A tryptophan, the bulkiest of side chains, is the landmark of this site on a flavin oxidoreductase from Chloroflexota. It lies in a strand, with exposed backbone, hydrophobic side chains and an acidic loop nearby. The structures and binding effects discussed here are model predictions, and experiments might show something different.

Target sequence: MSKENFVTEYRKTMSSFATGVTVVTTLDGNNYIHGMTANSFTSVSLDPPTVLVCIGHTRNTMTHVNNTNEFAINILSDKQKHIADYFAKEQTSEDENLELNWSIKFGSPYIEGAIAFLKANVVKKYNYGDHAIVLGEVQGIDTQKGNPLLYYHSNYLFVPNSS

Starting minibinder: EPEYLRLLRRLGELAKSRPSGRLSENDPDYLALYREFMAALKAAARAAGEPPGRVSFASFRIQKLLLEWKPAKDESAEEMLARIEEELRRR

In silico complex, binder last:
């Protein structure tokens, strides 16, 4: 199997692991928000409260995390697929039709309507291959009512209604 | 006067009513007015033929201005609006 074929099979295999969807948010030195859609997010420890996210070395988010030593995690609701789509790609210009509302939680960018939010300070980074595992100690948390946006087999899915 | 200026004056009065003289990010009264204000800015952008997404992307910087604002000591609502309009012009 060629290297390209193996990478394709790797992506396909990993897509079988259903996840929620996050947007990792950071600020630059001018308080412009930068965001990156990610599902490579998980809890690590309760004491201290710690999460990780995997960020590609060439992503703008990696630069901003390195400069600020902090990040926030916005866990998206089932009404926020369009936001996930927007932040899945590196931005070259503002999408004139993308409407979202930002607010501030713990000094960091919160996407209004996200069902959960975590503000973290970076405590360690582990480089391997084309990504870094970024460990963050959680400094602030908040949860809201709502159903999650899900990701499975490279498709956005939703929790079925219950009665 | 425009709805967003009326709402900004109300945000200023809310700030003055607080012991700190400032708006607070966790204050439910602030959050309700902030959302109305941002909706009014988006409506004004649409009415002017401008994309409302610009308001969305400026919103964090606008909120930072609002949370730092001491209307009894610093800028009037009109002066704060001028600062917000400047943020809306930044790319």
């Amino acid at each position: 199997m060629s290297k390209e074929n193996f990478v394709t099979e790797y992506r396909k295999t990993m897509s079988s692991f259903a996840t929620g969807v996050t947007v990792v948010t950071t600020l630059d030195g001018n308080n412009y928000i930068h965001g990156m859609t990610a599902n490579s997010f998980t809890s690590v420890s309760l004491d201290p409260p710690t999460v990780l996210v995997c960020i590609g070395h060439t992503r703008n988010t990696m630069t901003h995390v390195n400069n600020t030593n902090e990040f926030a995690i916005n866990i998206l609701s089932d009404k926020q697929k369009h936001i996930a789509d927007y932040f899945a790609k590196e931005q070259t210009s503002e999408d004139e039709n993308l409407e979202l509302n930002w607010s501030i939680k713990f000094g960091s960018p919160y996407i209004e309507g996200a069902i959960a939010f975590l503000k973290a300070n970076v405590v360690k980074k582990y480089n391997y291959g084309d990504h870094a595992i970024v460990l963050g100690e959680v400094q602030g948390i908040d949860t809201q009512k709502g159903n999650p946006l899900l990701y499975y087999h490279s498709n956005y899915l939703f929790v079925p209604n219950s009665s | 006067e425009p709805e967003y200026l009326r709402l900004l004056r109300r945000l200023g009065e809310l700030a003055k009513s607080r012991p700190s003289g400032r708006l607070s990010e966790n204050d439910p009264d602030y959050l309700a007015l902030y959302r109305e204000f941002m909706a009014a800015l988006k409506a004004a952008a649409r009415a002017a033929g401008e994309p409302p997404g610009r308001v969305s992307f400026a919103s964090f910087r606008i909120q930072k201005l609002l949370l730092e604002w001491k209307p009894a000591k610093d800028e009037s609502a009109e002066e704060m609006l001028a600062r917000i309009e400047e943020e809306l012009r930044r790319r």

The tryptophan is the target's W102. The binder meets the site mainly with helices 2 and 3. On helix 2, Y34 hydrogen-bonds to the backbone of W102, K42 bonds to the target's L100 and N101, and R35 and R46 form salt bridges with its E112 and E99. Helix 3 runs from the target's acidic loop around E96 to its hydrophobic I104.

Each mutant is made from the template, the best design so far, and compared with it. Replacements always refer to the binder.

## Mutant 1: F60V/R61K

F60V/R61K ranks about level with the template and is not kept. Valine reaches the same hydrophobic target residues as F60: L27, I33, I104 and P109. Lysine keeps the positive charge of R61 but shifts from the target's N31 and Y32 to N30 and N31. Elsewhere, the binder's S56 and F57 gain backbone hydrogen bonds while its E25 and Y34 lose theirs, so gains and losses may cancel.

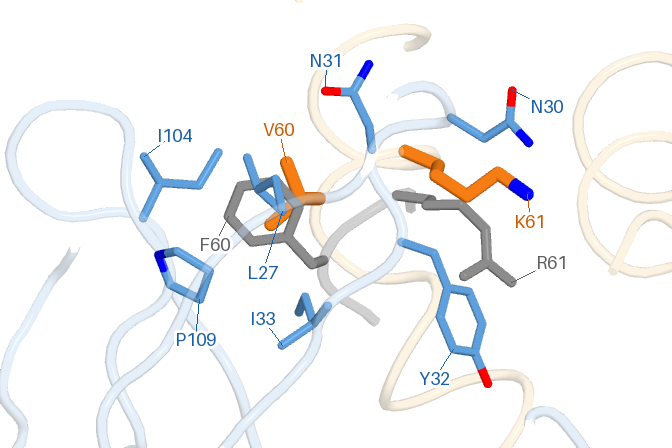
F60V/R61K, with old side chains in gray, new ones in orange and target residues, including L27, N31, Y32, I33 and I104, in blue. Dashes in these pictures mark polar contacts in a single prediction; a bond that most other predictions lack is treated as absent in the text.

## Mutant 2: P51I/F60H/L67V

P51I/F60H/L67V comes out far behind in the prediction, with no reliable placement on the target. In the template, P51 rests on the target's E96, and both F60 and L67 touch its I104. A polar histidine may suit the hydrophobic patch poorly, and valine has less reach than leucine, but the three effects cannot be separated.

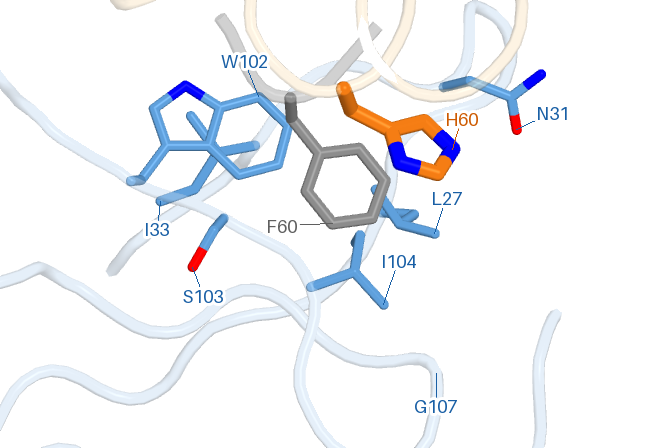
F60H among target residues L27, I33, W102 and I104.

## Mutant 3: Y34L/K42W/P51K

Y34L/K42W/P51K ranks worse, and its binding geometry is uncertain. Leucine lacks the hydroxyl that Y34 offers to the target's W102 backbone, and lysine replaces a rigid proline beside its E96. Tryptophan is unlikely to reproduce the bonds that the flexible K42 makes to the target's L100 and N101. Any of these could contribute.

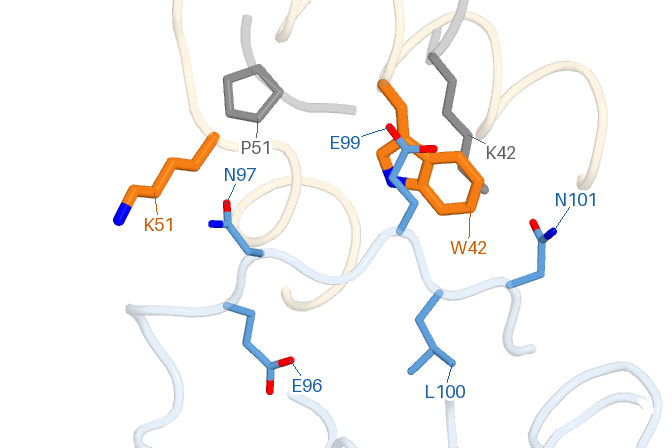
K42W/P51K near target residues E96, N97, L100 and N101.

## Mutant 4: G53N/R90I

The G53N/R90I mutant is predicted to bind worse. G53 makes a backbone-to-backbone hydrogen bond with the target's E96, whereas asparagine lies against E96 and L98 and bonds to both backbones. Isoleucine gives up the bond from R90 to the target's Y32. Farther along helix 3, K64 and L67 leave the target's I104, so the new local contacts may come at the price of a shifted helix.

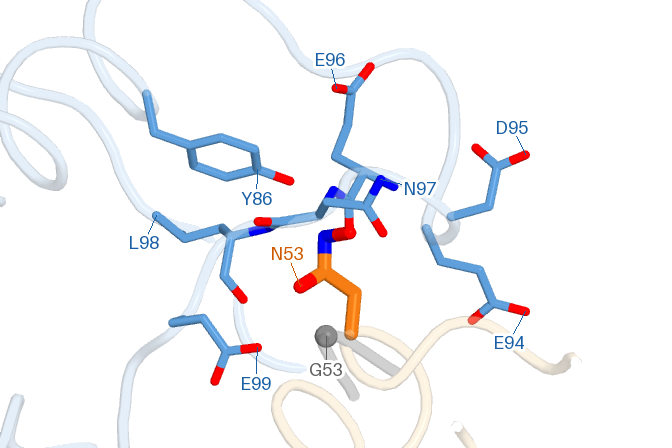
G53N beside the target's E96, L98 and neighboring residues.

## Mutant 5: G53H

G53H alone falls behind in the prediction, and the model cannot place it with confidence. Glycine has no side chain, which lets the start of helix 3 approach the target's E96 backbone closely. A histidine ring probably obstructs that approach.

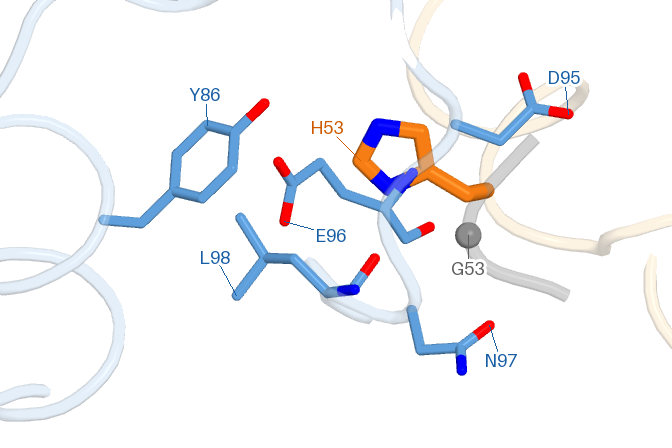
G53H with the target's Y86 and D95 through L98.

## Mutant 6: P52H/G53R/R61S

With P52H/G53R/R61S, the design ranks worse and has no dependable docked structure. It loses the proline that rests on the target's E99 and the long arginine that lies along its N31 and Y32. Position 53 again acquires a side chain, consistent with crowding there, although this mutant does not isolate that effect.

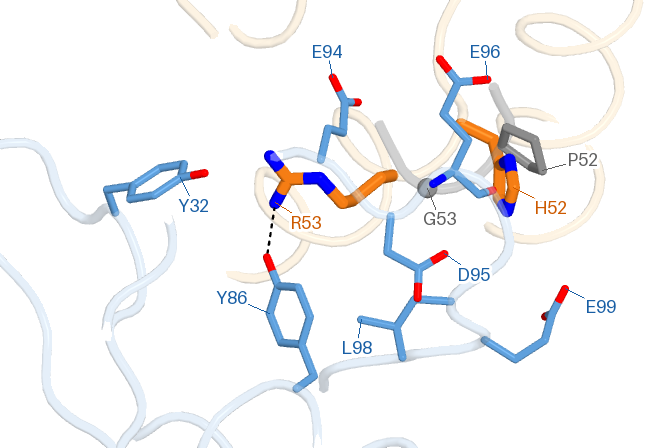
P52H/G53R near target residues E96, L98 and E99.

## Mutant 7: P51F

P51F is predicted to bind worse than the template. The phenylalanine keeps proline's contact with the target's E96 and adds N97, but the binder's K64 and L67 lose touch with the target's I104. A large ring against this polar loop may tilt helix 3 away at its other end.

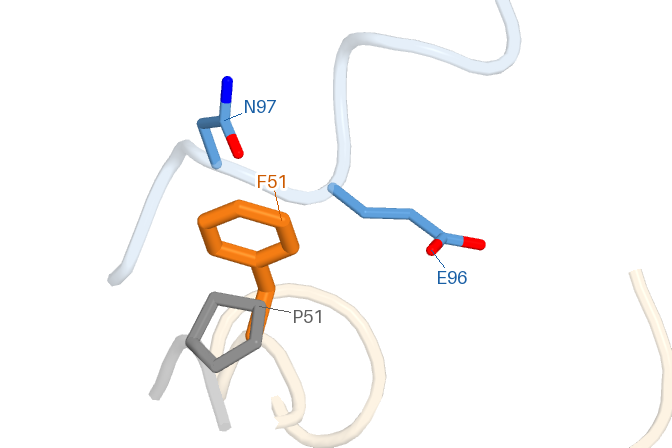
P51F beside target residues E96 and N97.

## Mutant 8: P51Y

P51Y also ranks below the template, this time without a trustworthy pose. Tyrosine adds a hydroxyl that could in principle bond to the target's E96 or N97, yet it fares no more successfully against the template than phenylalanine does. The two results suggest that an aromatic ring fits poorly here.

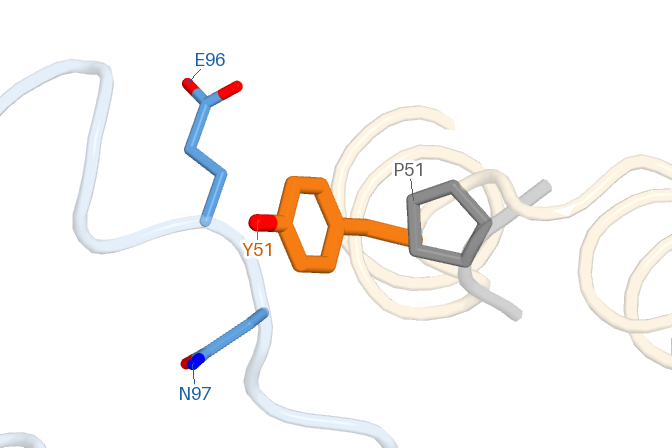
P51Y with the target's E96 and N97.

## Mutant 9: K42E/R46V/R61D

K42E/R46V/R61D is predicted to bind far worse, and its position on the target is unresolved. Valine cannot form the salt bridge from R46 to the target's E99. Glutamate cannot donate the hydrogen bond that K42 gives to its L100 backbone, and aspartate is much shorter than R61. Removing three positive charges and adding two negative ones is probably costly beside an acidic loop.

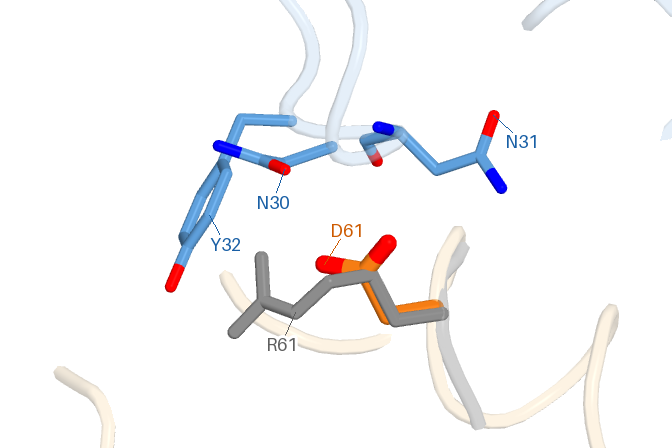
R61D, laid onto the template's pose, near the target's N30, N31 and Y32.

## Mutant 10: E25Y/F57H/F60S

E25Y/F57H/F60S lands far behind in the prediction, with no credible complex to inspect. In the template, E25 bonds to the target's F106 backbone, F57 lies against its Y86, E94 and L98, and F60 covers the patch around its I33. Exchanging both phenylalanines for polar residues plausibly strips helix 3 of much of its hydrophobic contact, though E25Y may contribute too.

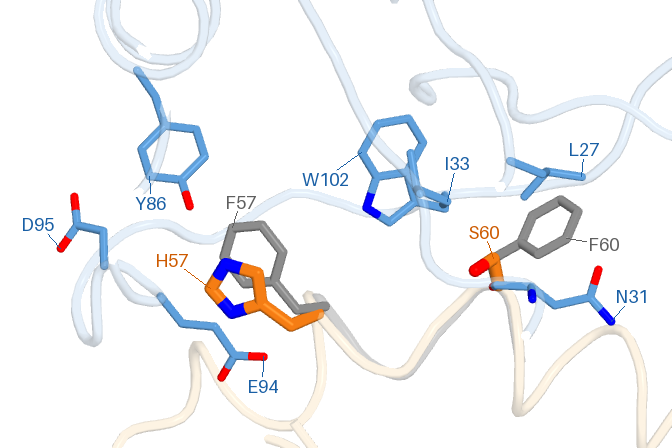
F57H/F60S, overlaid on the template's pose, with target residues including L27, I33, Y86 and E94.

## Mutant 11: R61I

R61I by itself ranks far worse, and the model finds no convincing way to dock it. Arginine lays a long, flexible chain with a charged tip along the target's N31 and Y32. Isoleucine is short, branched and nonpolar. Since lysine is tolerated in mutant 1, the position seems to need reach, positive charge or both.

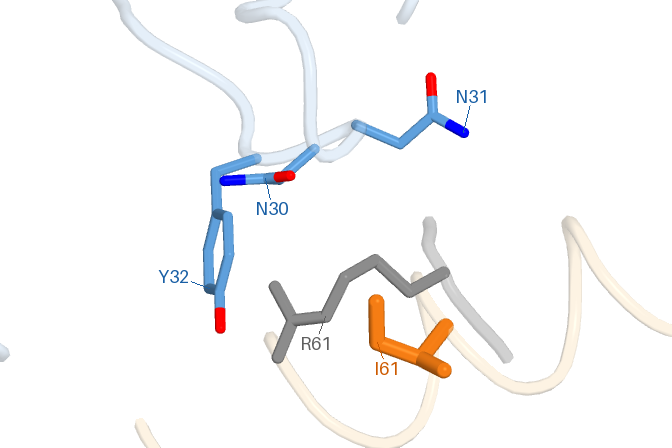
R61I, superimposed on the template's pose, beside the target's N30, N31 and Y32.

## Mutant 12: Y34L/P51Q/F57M

Y34L/P51Q/F57M comes out ahead in the prediction and becomes the template. L34 gives up the tyrosine's bond to the target's W102. Q51 and M57 only graze the target's N97, in place of the earlier contacts with E96 and with Y86, E94 and L98. The binder's K42 gains contact with the target's E99, but E25, Q63 and L67 lose contacts of their own. These changes do not explain the gain, and no single replacement can take the credit.

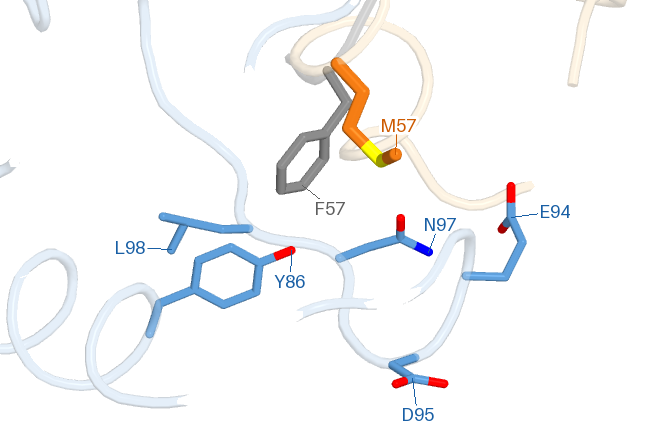
F57M near target residues Y86, E94, N97 and L98.

## Mutant 13: K42R/S59A

K42R/S59A is predicted to bind better, and both replacements are carried forward. Arginine keeps lysine's hydrogen bonds to the target's L100 backbone and N101, though not its contact with E99. Alanine loses the serine's contact with the target's W102, but it favors helices and may steady helix 3. Meanwhile the binder's E25 regains its bond to the target's F106 backbone, and S56 settles against its E99.

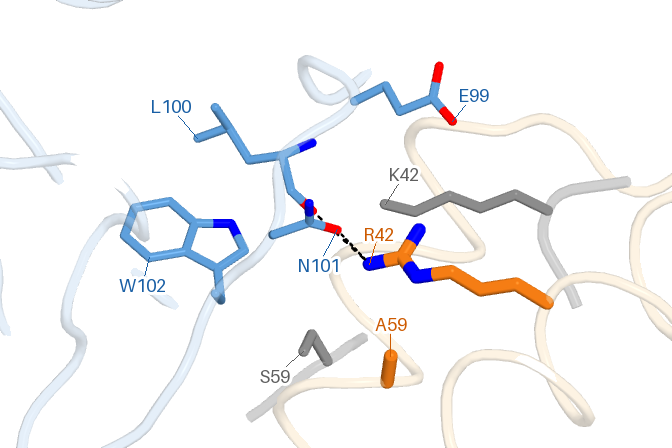
K42R/S59A alongside the target's E99, L100, N101 and W102.

## Mutant 14: R42K/E85L

R42K/E85L leaves the ranking essentially unchanged, so the template stays. Lysine makes the same hydrogen bonds as arginine and again touches the target's E99. Position 85, on helix 4, has no lasting contact with the target as either residue. Unless E85L masks a difference, either long, basic side chain serves at position 42.

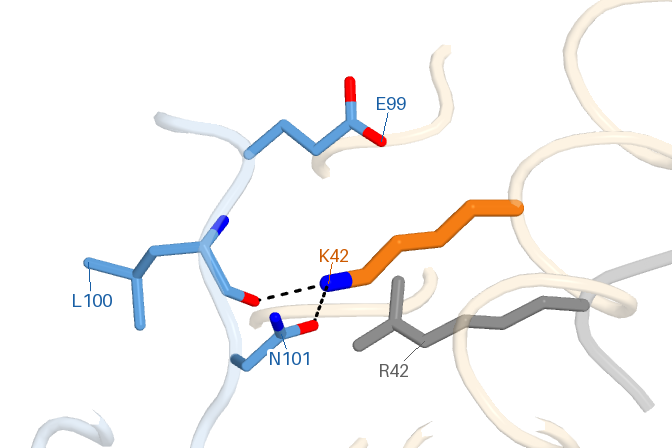
R42K with target residues E99, L100 and N101.

## Mutant 15: E25R/K64L/R91A

The prediction puts E25R/K64L/R91A far behind and gives it no firm binding mode. E25 bonds to the target's F106 backbone, and arginine reverses its charge next to the target's K105. K64 only brushes the target's N31 and I104, and R91 makes no persistent contact. The charge reversal is a plausible cause, but it is not tested alone.

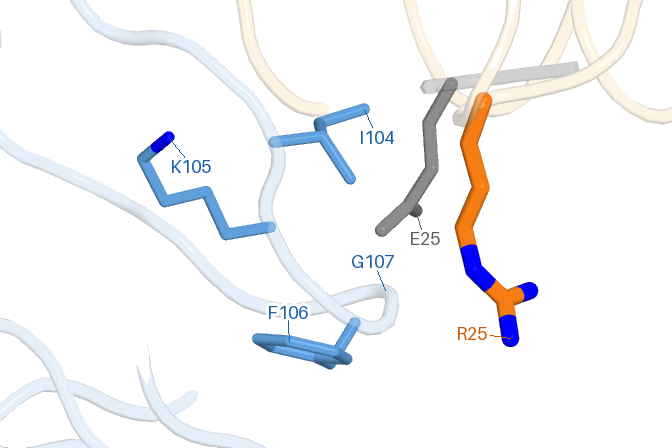
E25R, laid onto the template's pose, beside the target's I104, K105, F106 and G107.

## Mutant 16: R61M/R90F

R61M/R90F ranks far worse, and its pose is unreliable. R61 lies along the target's N31 and Y32, while R90 makes only slight contact with its N30 and Y32. Methionine keeps much of arginine's length but none of its charge. Together with R61I, this hints that the charged tip matters, although R90F may share the responsibility.

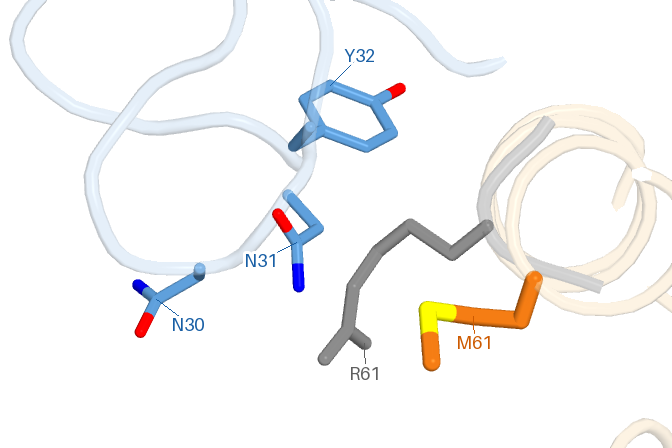
R61M near the target's N30, N31 and Y32.

## Mutant 17: L67P

L67P is predicted to bind far worse, with no well-defined complex. In the template, the leucine rests against the target's I104. Proline removes that hydrophobic reach and has no backbone NH for helical hydrogen bonding, so it probably also distorts helix 3.

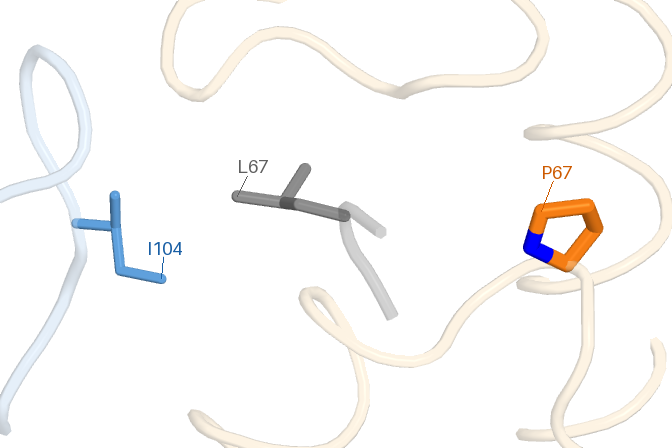
L67P, overlaid on the template's pose, with the target's I104.

## Mutant 18: M38L

M38L ranks better and becomes the template. Neither methionine nor leucine at this helix 2 position holds a contact with the target, and the binder's S56 loses its contact with the target's E99. The interface offers no explanation, though leucine may improve packing within the binder.

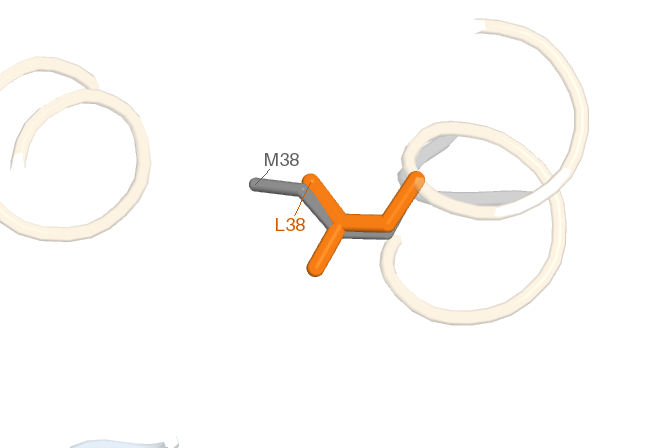
M38L, with no target residue close enough to be drawn.

## The resulting design

The best design overall is mutant 18, which carries Y34L/M38L/K42R/P51Q/F57M/S59A. It ranks far better than the starting design, and its interface is predicted with confidence.

Final sequence: EPEYLRLLRRLGELAKSRPSGRLSENDPDYLALLREFLAALRAAARAAGEQPGRVSMAAFRIQKLLLEWKPAKDESAEEMLARIEEELRRR

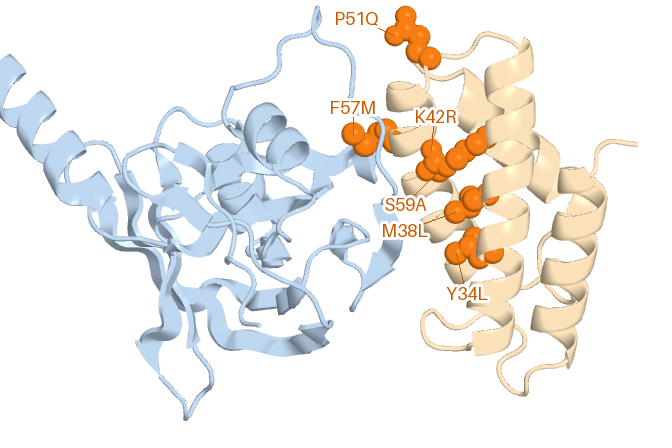
The final complex, with the target in pale blue, the binder in pale orange and side chains that differ from the start as orange spheres.

## What this target wants from a binder

The predictions favor a hydrophobic center on helix 3. In the final model, F60 covers the target's L27, I33, W102, I104 and P109, M57 lies on its Y32 and I33, and L67 meets its I104. Valine is tolerated at position 60 alongside R61K, whereas both mutants with a polar residue there rank far worse.

Around this center, the predictions favor long, basic side chains: arginine or lysine at 61 against the target's N31, either one at 42 for its N101, and R46 opposite its E99. Polar groups also engage the target's exposed backbone, with S56 bonding to L100, Q63 to W102, K64 to G107, and E25 to F106 and G107. Several of these binder residues are never varied alone, so their roles rest mainly on the modelled contacts.

Beside the target's acidic loop, the predictions favor keeping glycine at 53, and they accept glutamine at 51, which hydrogen-bonds to the target's E96 in the final model. They disfavor aromatic rings at 51, bulk at 53, loss of the positive charge at 61 and proline at 67. Positions that hold no contact with the target also deserve attention, since leucine at 38 improves the prediction without touching it.